# Nanobody recognition of a Rap1a immunity protein

The target is a Rap1a immunity protein domain-containing protein from Pseudomonadota: MTKWTYARVLPPLLAAPFLCAMAPGDMSVAAFLARASSLERLGPLALATPQGNQLKGEVIAAGKRYKARIDADRKAGRRTTSCPPESGSLSPDEWLAHLRRYPVQVRKSVSVYSAFDALMKKRYPCPA

The starting nanobody, numbered sequentially along its chain, is: QVQLQESGGGLVQAGGSLRLSCAASGTIYALSWMGWYRQAPGKEREFVATISTRGVINYADSVKGRFTISRDNAKNTVYLQMNSLKPEDTAVYYCAVFSLLGPPLSYWGQGTQVTVSS

The predicted pose of the binder on its target:
């Protein structure tokens, strides 16, 4: 007699998809490079697409996460993984070259954030 | 910072040819496109052709087979060879650079006039 359709019962346990989608910097190196190639074929219209904005956002987010971790470690008196200057820039050419040095078979298991951190260790080693 | 210098515009008879050049000063980074847009009087600016830093080319349908874009990476220069010109190709041609990962996202030249007489 009280037959509610189960179509209206979406469990609230699925509320976390937005949190997973909002983790920039977690894109794999493989995914980053594949999307970069697709956007290059699209042409300058890529700049106005969500996919183009997401790609740029992955690099920005990696940089912000890195800086926040470096700053937190310094405040806590912990040894930092690298010693960046107060200000600096990363060229797209250096970034893409670094990503392409990863062997193809490992690119799916390396995140953009991990690759960014590894590049900073290479560029800005800490003094002894 | 990128500055763009166009050259090669002018007046030509229908069926003729022109070659446009655009020299960029400054660094053109990976995942960038250089190319040409045009604007005829009373019309919106429209896409003509682009070439990416890795050589990926796109053309507008209206110019395919007649125009050829090419790039000299050592000189940061792109060329637009325009053959079989028609009066409808009359426009100011703008060189542009677009960069996906670098700021700023776009640079434009001052434009060069191409006039095709019937």

All structures and binding effects described here are computed, and none has been tested experimentally.

## Round 1

A30S + L101F is predicted to diminish binding, so the starting sequence remains the parent. In CDR1, serine keeps the backbone hydrogen bond to target D93 and adds another, but loses alanine's contact with target P92. In CDR3, phenylalanine retains target K56 and P92 and also reaches L55. These contacts do not readily explain the decline.

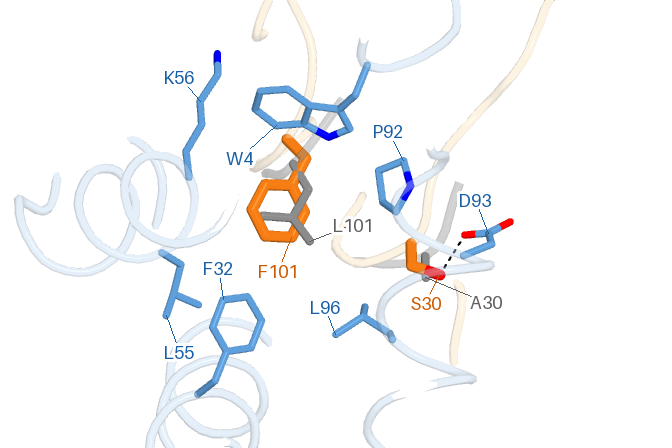
A30S + L101F near target L55, K56, P92 and D93, with old side chains gray, new ones orange and target residues blue. Throughout, dashed lines are the polar contacts of just the one model drawn; the text counts only contacts that most of the models share.

## Round 2

Y29W + T50A ranks far lower. In the parent sequence, Y29 lies against target S91 and P92, while T50 in CDR2 touches target P44. The variant has no reliable modeled orientation, so crowding by tryptophan and lost packing at alanine remain conjectures.

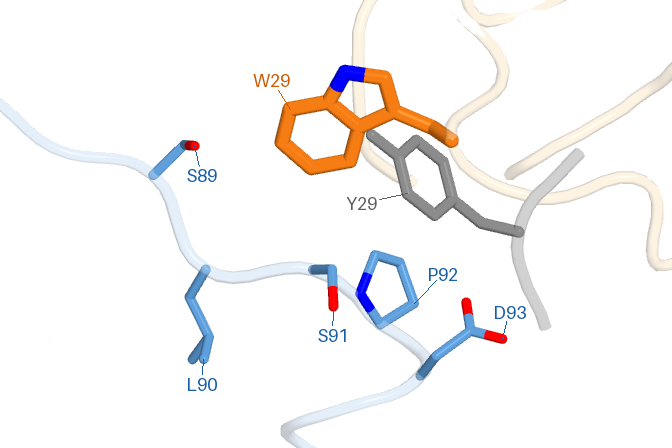
Y29W overlaid on the parent's pose, beside target S91, P92 and D93.

## Round 3

Predicted binding is much weaker with L31F + W33M, both in CDR1. Binder L31 contacts target A36 and L96, while W33 covers target E40, G43, P44 and L47 and hydrogen-bonds to the E40 backbone. The variant's placement is uncertain, but methionine lacks the indole's flat face and hydrogen-bond donor, and phenylalanine may fit poorly in leucine's space.

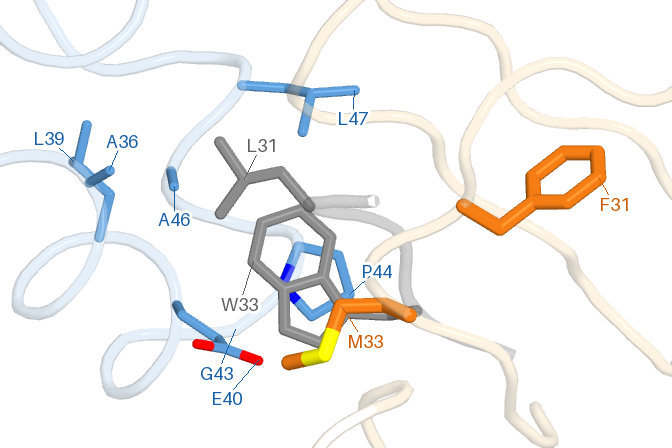
L31F + W33M overlaid on the parent's pose, near target A36, E40, P44 and L47.

## Round 4

L31D + W33A is expected to reduce affinity sharply, and no dependable complex emerges. Aspartate would bring charge to the nonpolar target residues A36 and L96, while alanine would leave the surface around target P44 largely uncovered. Either could be costly.

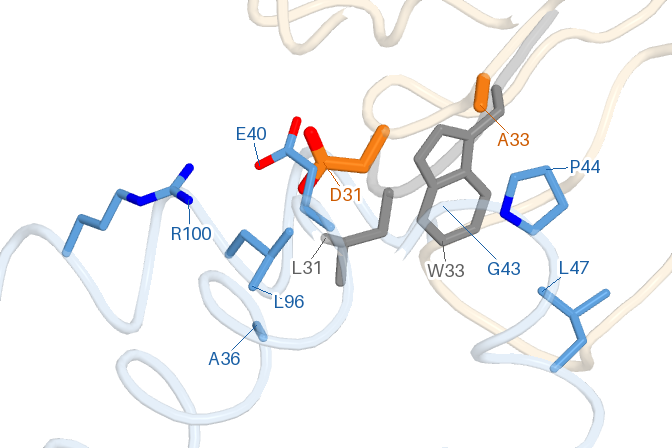
L31D + W33A overlaid on the parent's pose, near target A36, E40, P44 and L96.

## Round 5

A30V + L101F ranks lower than the parent sequence. Valine keeps alanine's contacts and adds target L96, and phenylalanine adds target W4. Elsewhere, binder Y29 loses target S91 and binder L100 loses target L39, suggesting that the extra bulk unsettles nearby packing. L101F is shared with round 1, but neither round isolates it.

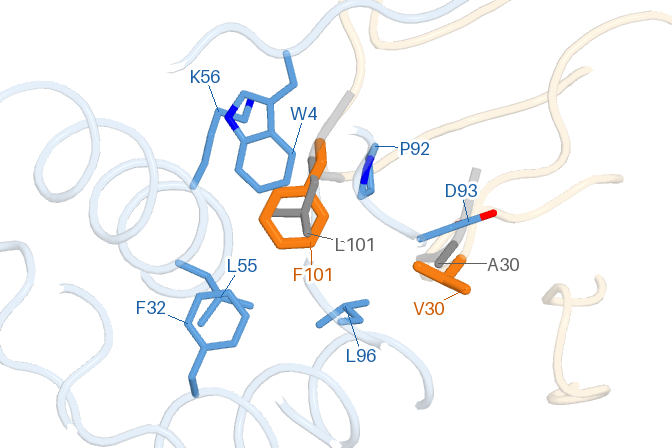
A30V + L101F among target W4, K56, P92, D93 and L96.

## Round 6

R54P + L100F is predicted to be severely damaging. Binder R54 in CDR2 forms a salt bridge with target E40, and binder L100 rests against target L39, L47 and G52. With the variant's position unresolved, possible causes include proline constraining the loop, the loss of a polar partner for E40, and a ring too large for the leucine site.

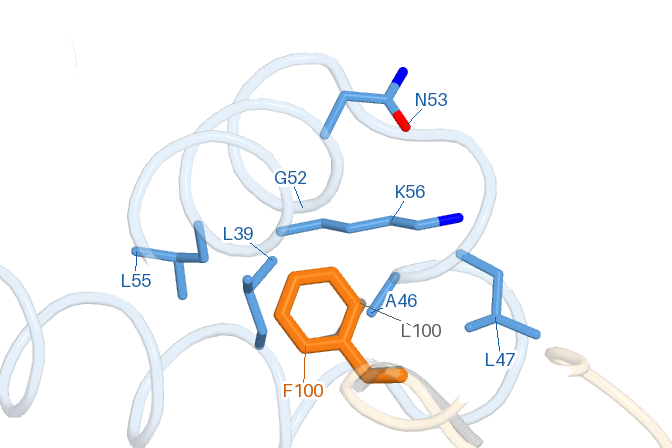
L100F beside target L39, L47 and G52.

## Round 7

W33Q + T53N ranks far below the parent sequence and cannot be placed with confidence. Binder T53 has no persistent target contact, so suspicion falls on W33Q, although it is not tested alone. Glutamine can donate a hydrogen bond but cannot reproduce tryptophan's broad packing against target G43, P44 and L47.

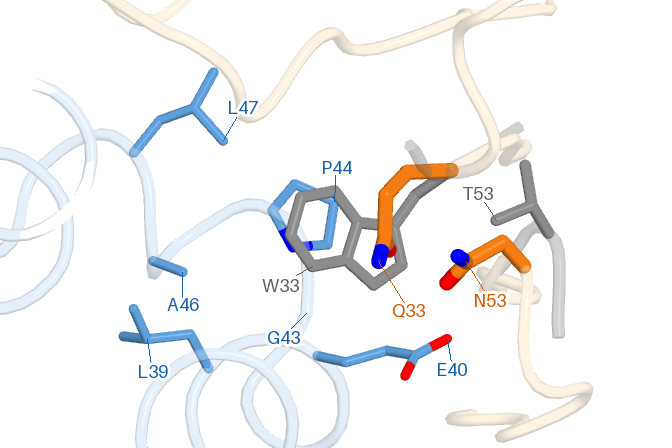
W33Q + T53N overlaid on the parent's pose, near target E40, G43, P44 and L47.

## Round 8

A30D + P103S is expected to enhance affinity, and both replacements enter the parent sequence. Aspartate preserves the backbone hydrogen bond to target D93, trades packing on P92 and D93 for L96, and forms a salt bridge with target R100. Binder Y29 also gains contact with target D93.

The new charge pair is a plausible source of the gain, and one unavailable to serine or valine. Binder position 103 makes no steady contact before or after, but removing its proline could still affect CDR3.

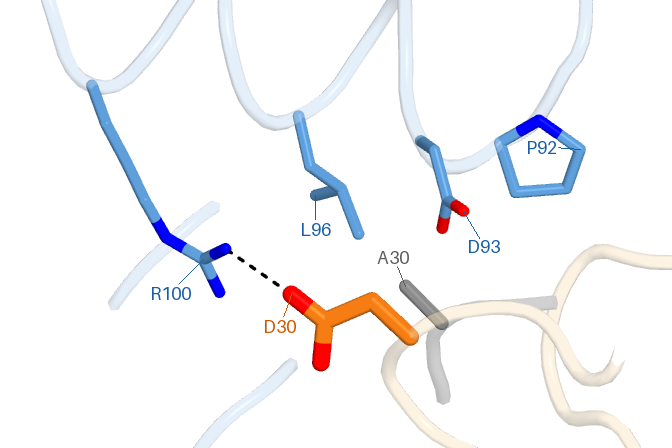
A30D with target P92, D93, L96 and R100.

## Round 9

Against the new parent, L100F + L101Y is predicted to diminish binding greatly. Binder L100 now contacts target L39 and L47, and L101 sits among target F32, P92 and L96. The variant has no well-defined binding mode, perhaps because two adjacent aromatic rings exceed the available room.

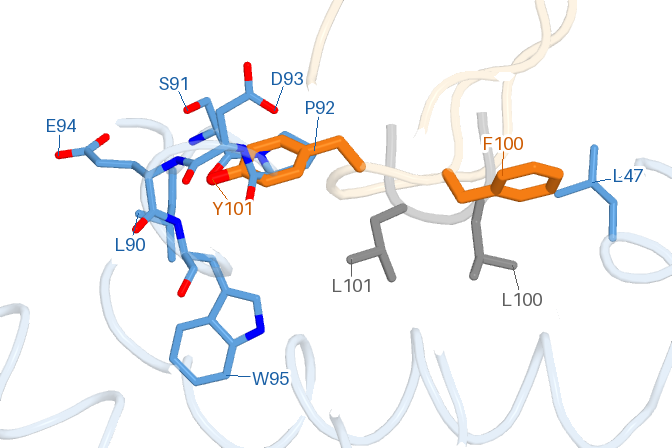
L100F + L101Y overlaid on the parent's pose, near target L47, P92 and W95.

## Round 10

Predicted binding is stronger with R54H + V56I, and this pair is carried forward. In the outgoing parent, binder R54 touches target E40 without its earlier salt bridge and lies near the like-charged target R100. Histidine, usually neutral, probably eases that repulsion, and it hydrogen-bonds to E40 through both backbone and side-chain contacts. Isoleucine extends valine's packing from target E40 to R41.

Either replacement may contribute, and the gain comes despite binder Y29 losing target D93 and binder L31 losing target A36.

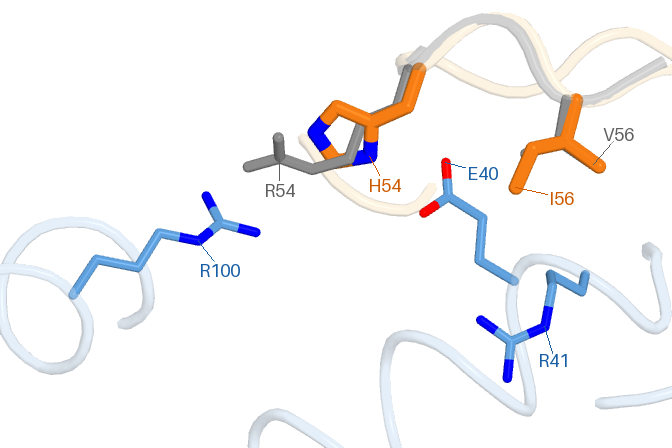
R54H + V56I with target E40, R41 and R100.

## Round 11

L31S + L101T ranks much lower, with no trustworthy model of the complex. The parent's L31 packs against target E40 and L96, and its L101 against target F32, P92 and L96. Shorter, polar side chains would probably leave this largely hydrophobic patch poorly filled from both sides.

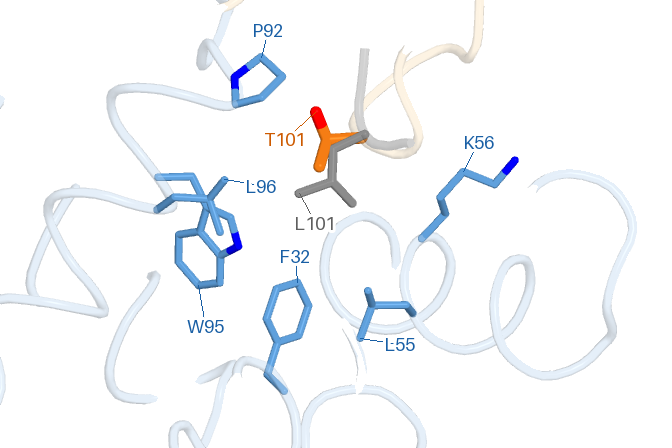
L101T overlaid on the parent's pose, near target F32, P92 and L96.

## Round 12

Y29R + L101F is predicted to be tolerated, ranking about level with the parent sequence, which is retained. Arginine keeps tyrosine's contact with target P92 and adds a salt bridge to target D93. Phenylalanine keeps target F32 and P92 but exchanges L96 for L55 and K56. Binder D30 and L31 regain target D93 and A36, respectively, while binder L100 loses target L39. Gains and losses may cancel, so neither replacement is shown to be neutral alone.

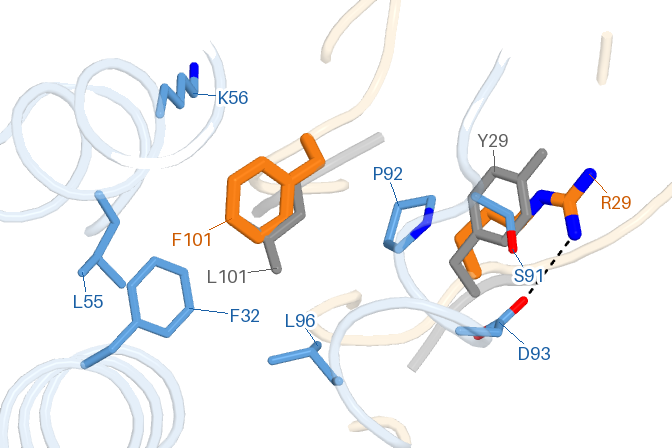
Y29R + L101F among target F32, L55, K56, P92 and D93.

## Round 13

D30P + L31G is expected to reduce affinity markedly, and the modeled arrangement is uncertain. Proline has neither the charge to pair with target R100 nor an amide hydrogen for the backbone to donate to target D93. Glycine removes the side chain that meets target E40 and L96, and both replacements could reshape CDR1.

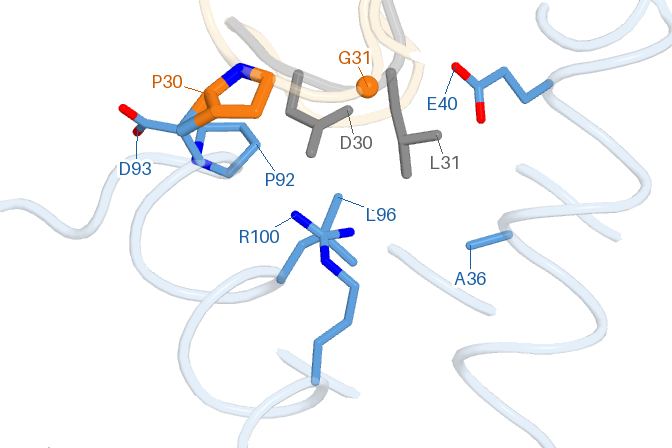
D30P + L31G near target E40, D93, L96 and R100.

## Round 14

Y29D + L105I is predicted to be highly damaging and yields no convincing pose. Aspartate would offer target P92 less surface than tyrosine or arginine, and might repel target D93. In CDR3, isoleucine's different branching could disturb the contact between binder L105 and target L47.

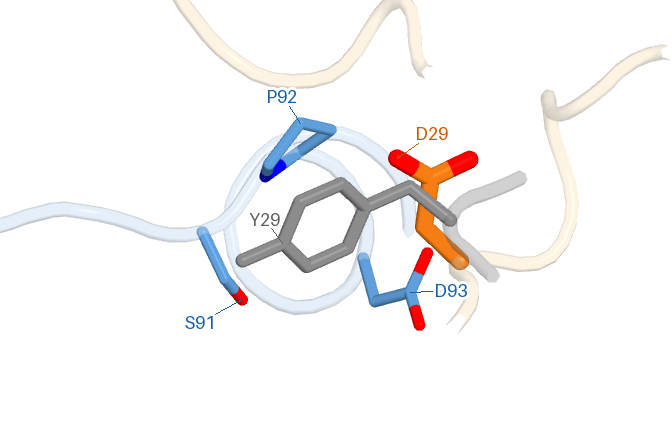
Y29D overlaid on the parent's pose, beside target S91, P92 and D93.

## Round 15

With L101K + L105R, predicted binding is far weaker. The two leucines normally cover target F32, P92, L96 and L47. Although the variant's contacts cannot be established, burying two positive charges against these nonpolar residues would likely carry a large desolvation cost.

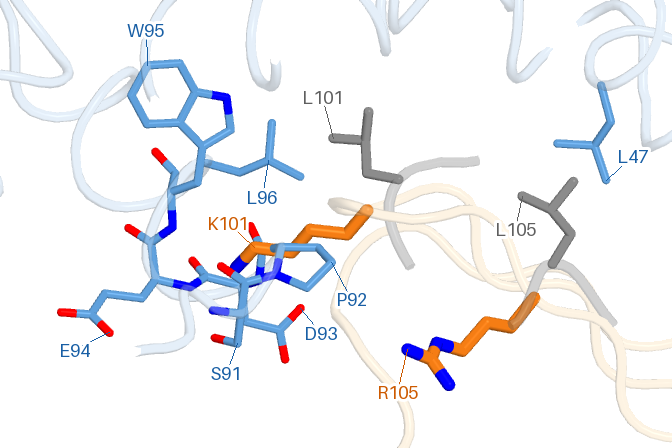
L101K + L105R overlaid on the parent's pose, near target L47, P92 and L96.

## Round 16

L100Y + L105F ranks far lower and gives no secure placement. Binder L100 and L105 meet target L39 and L47, respectively, and rigid rings may fit these sites less well than leucines. As in rounds 6 and 9, the aromatic at position 100 comes with a second replacement, so its own effect is unknown.

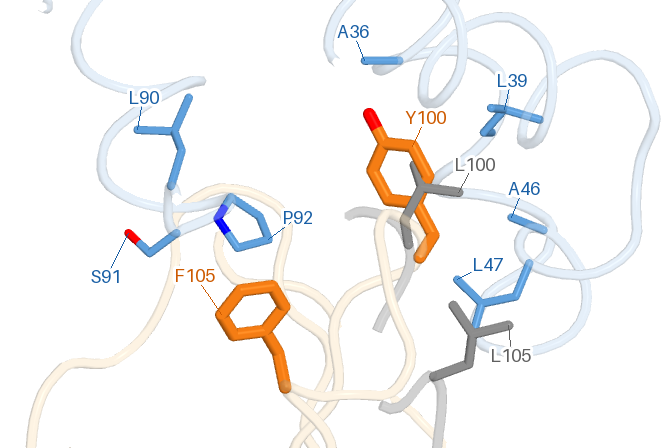
L100Y + L105F near target L39, A46 and L47.

## The final design

The best design is that of round 10, carrying A30D + R54H + V56I + P103S. It ranks far higher than the starting nanobody, and its interface is modeled with confidence.

Final sequence: QVQLQESGGGLVQAGGSLRLSCAASGTIYDLSWMGWYRQAPGKEREFVATISTHGIINYADSVKGRFTISRDNAKNTVYLQMNSLKPEDTAVYYCAVFSLLGSPLSYWGQGTQVTVSS

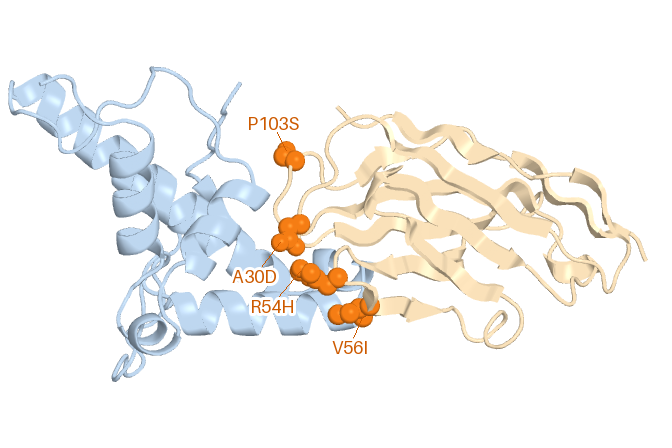
The final complex, with the target pale blue, the binder pale orange and side chains that differ from the start as orange spheres.

## What the target wants

The predictions favor a hydrophobic center bordered by well-matched polar groups, although paired replacements leave individual preferences as inferences. Binder W33 supplies a broad ring over target E40, G43, P44, A46 and L47, supported by T50 and F98. Leucines at binder positions 31, 100, 101 and 105 suit target F32, L39, L47, P92 and L96.

At the border, the models favor an aspartate at binder position 30, pairing with target R100 while its backbone bonds to target D93. Target E40 takes hydrogen bonds from binder S52 and H54, with binder I56 packing alongside. Binder position 29 appears to accept tyrosine or arginine against target P92.

The predictions argue against replacing binder W33, making the interface leucines small or charged, and placing aromatics at binder position 100. Prolines at binder positions 30 and 54, and tryptophan or aspartate at 29, likewise appear only in variants that rank far lower.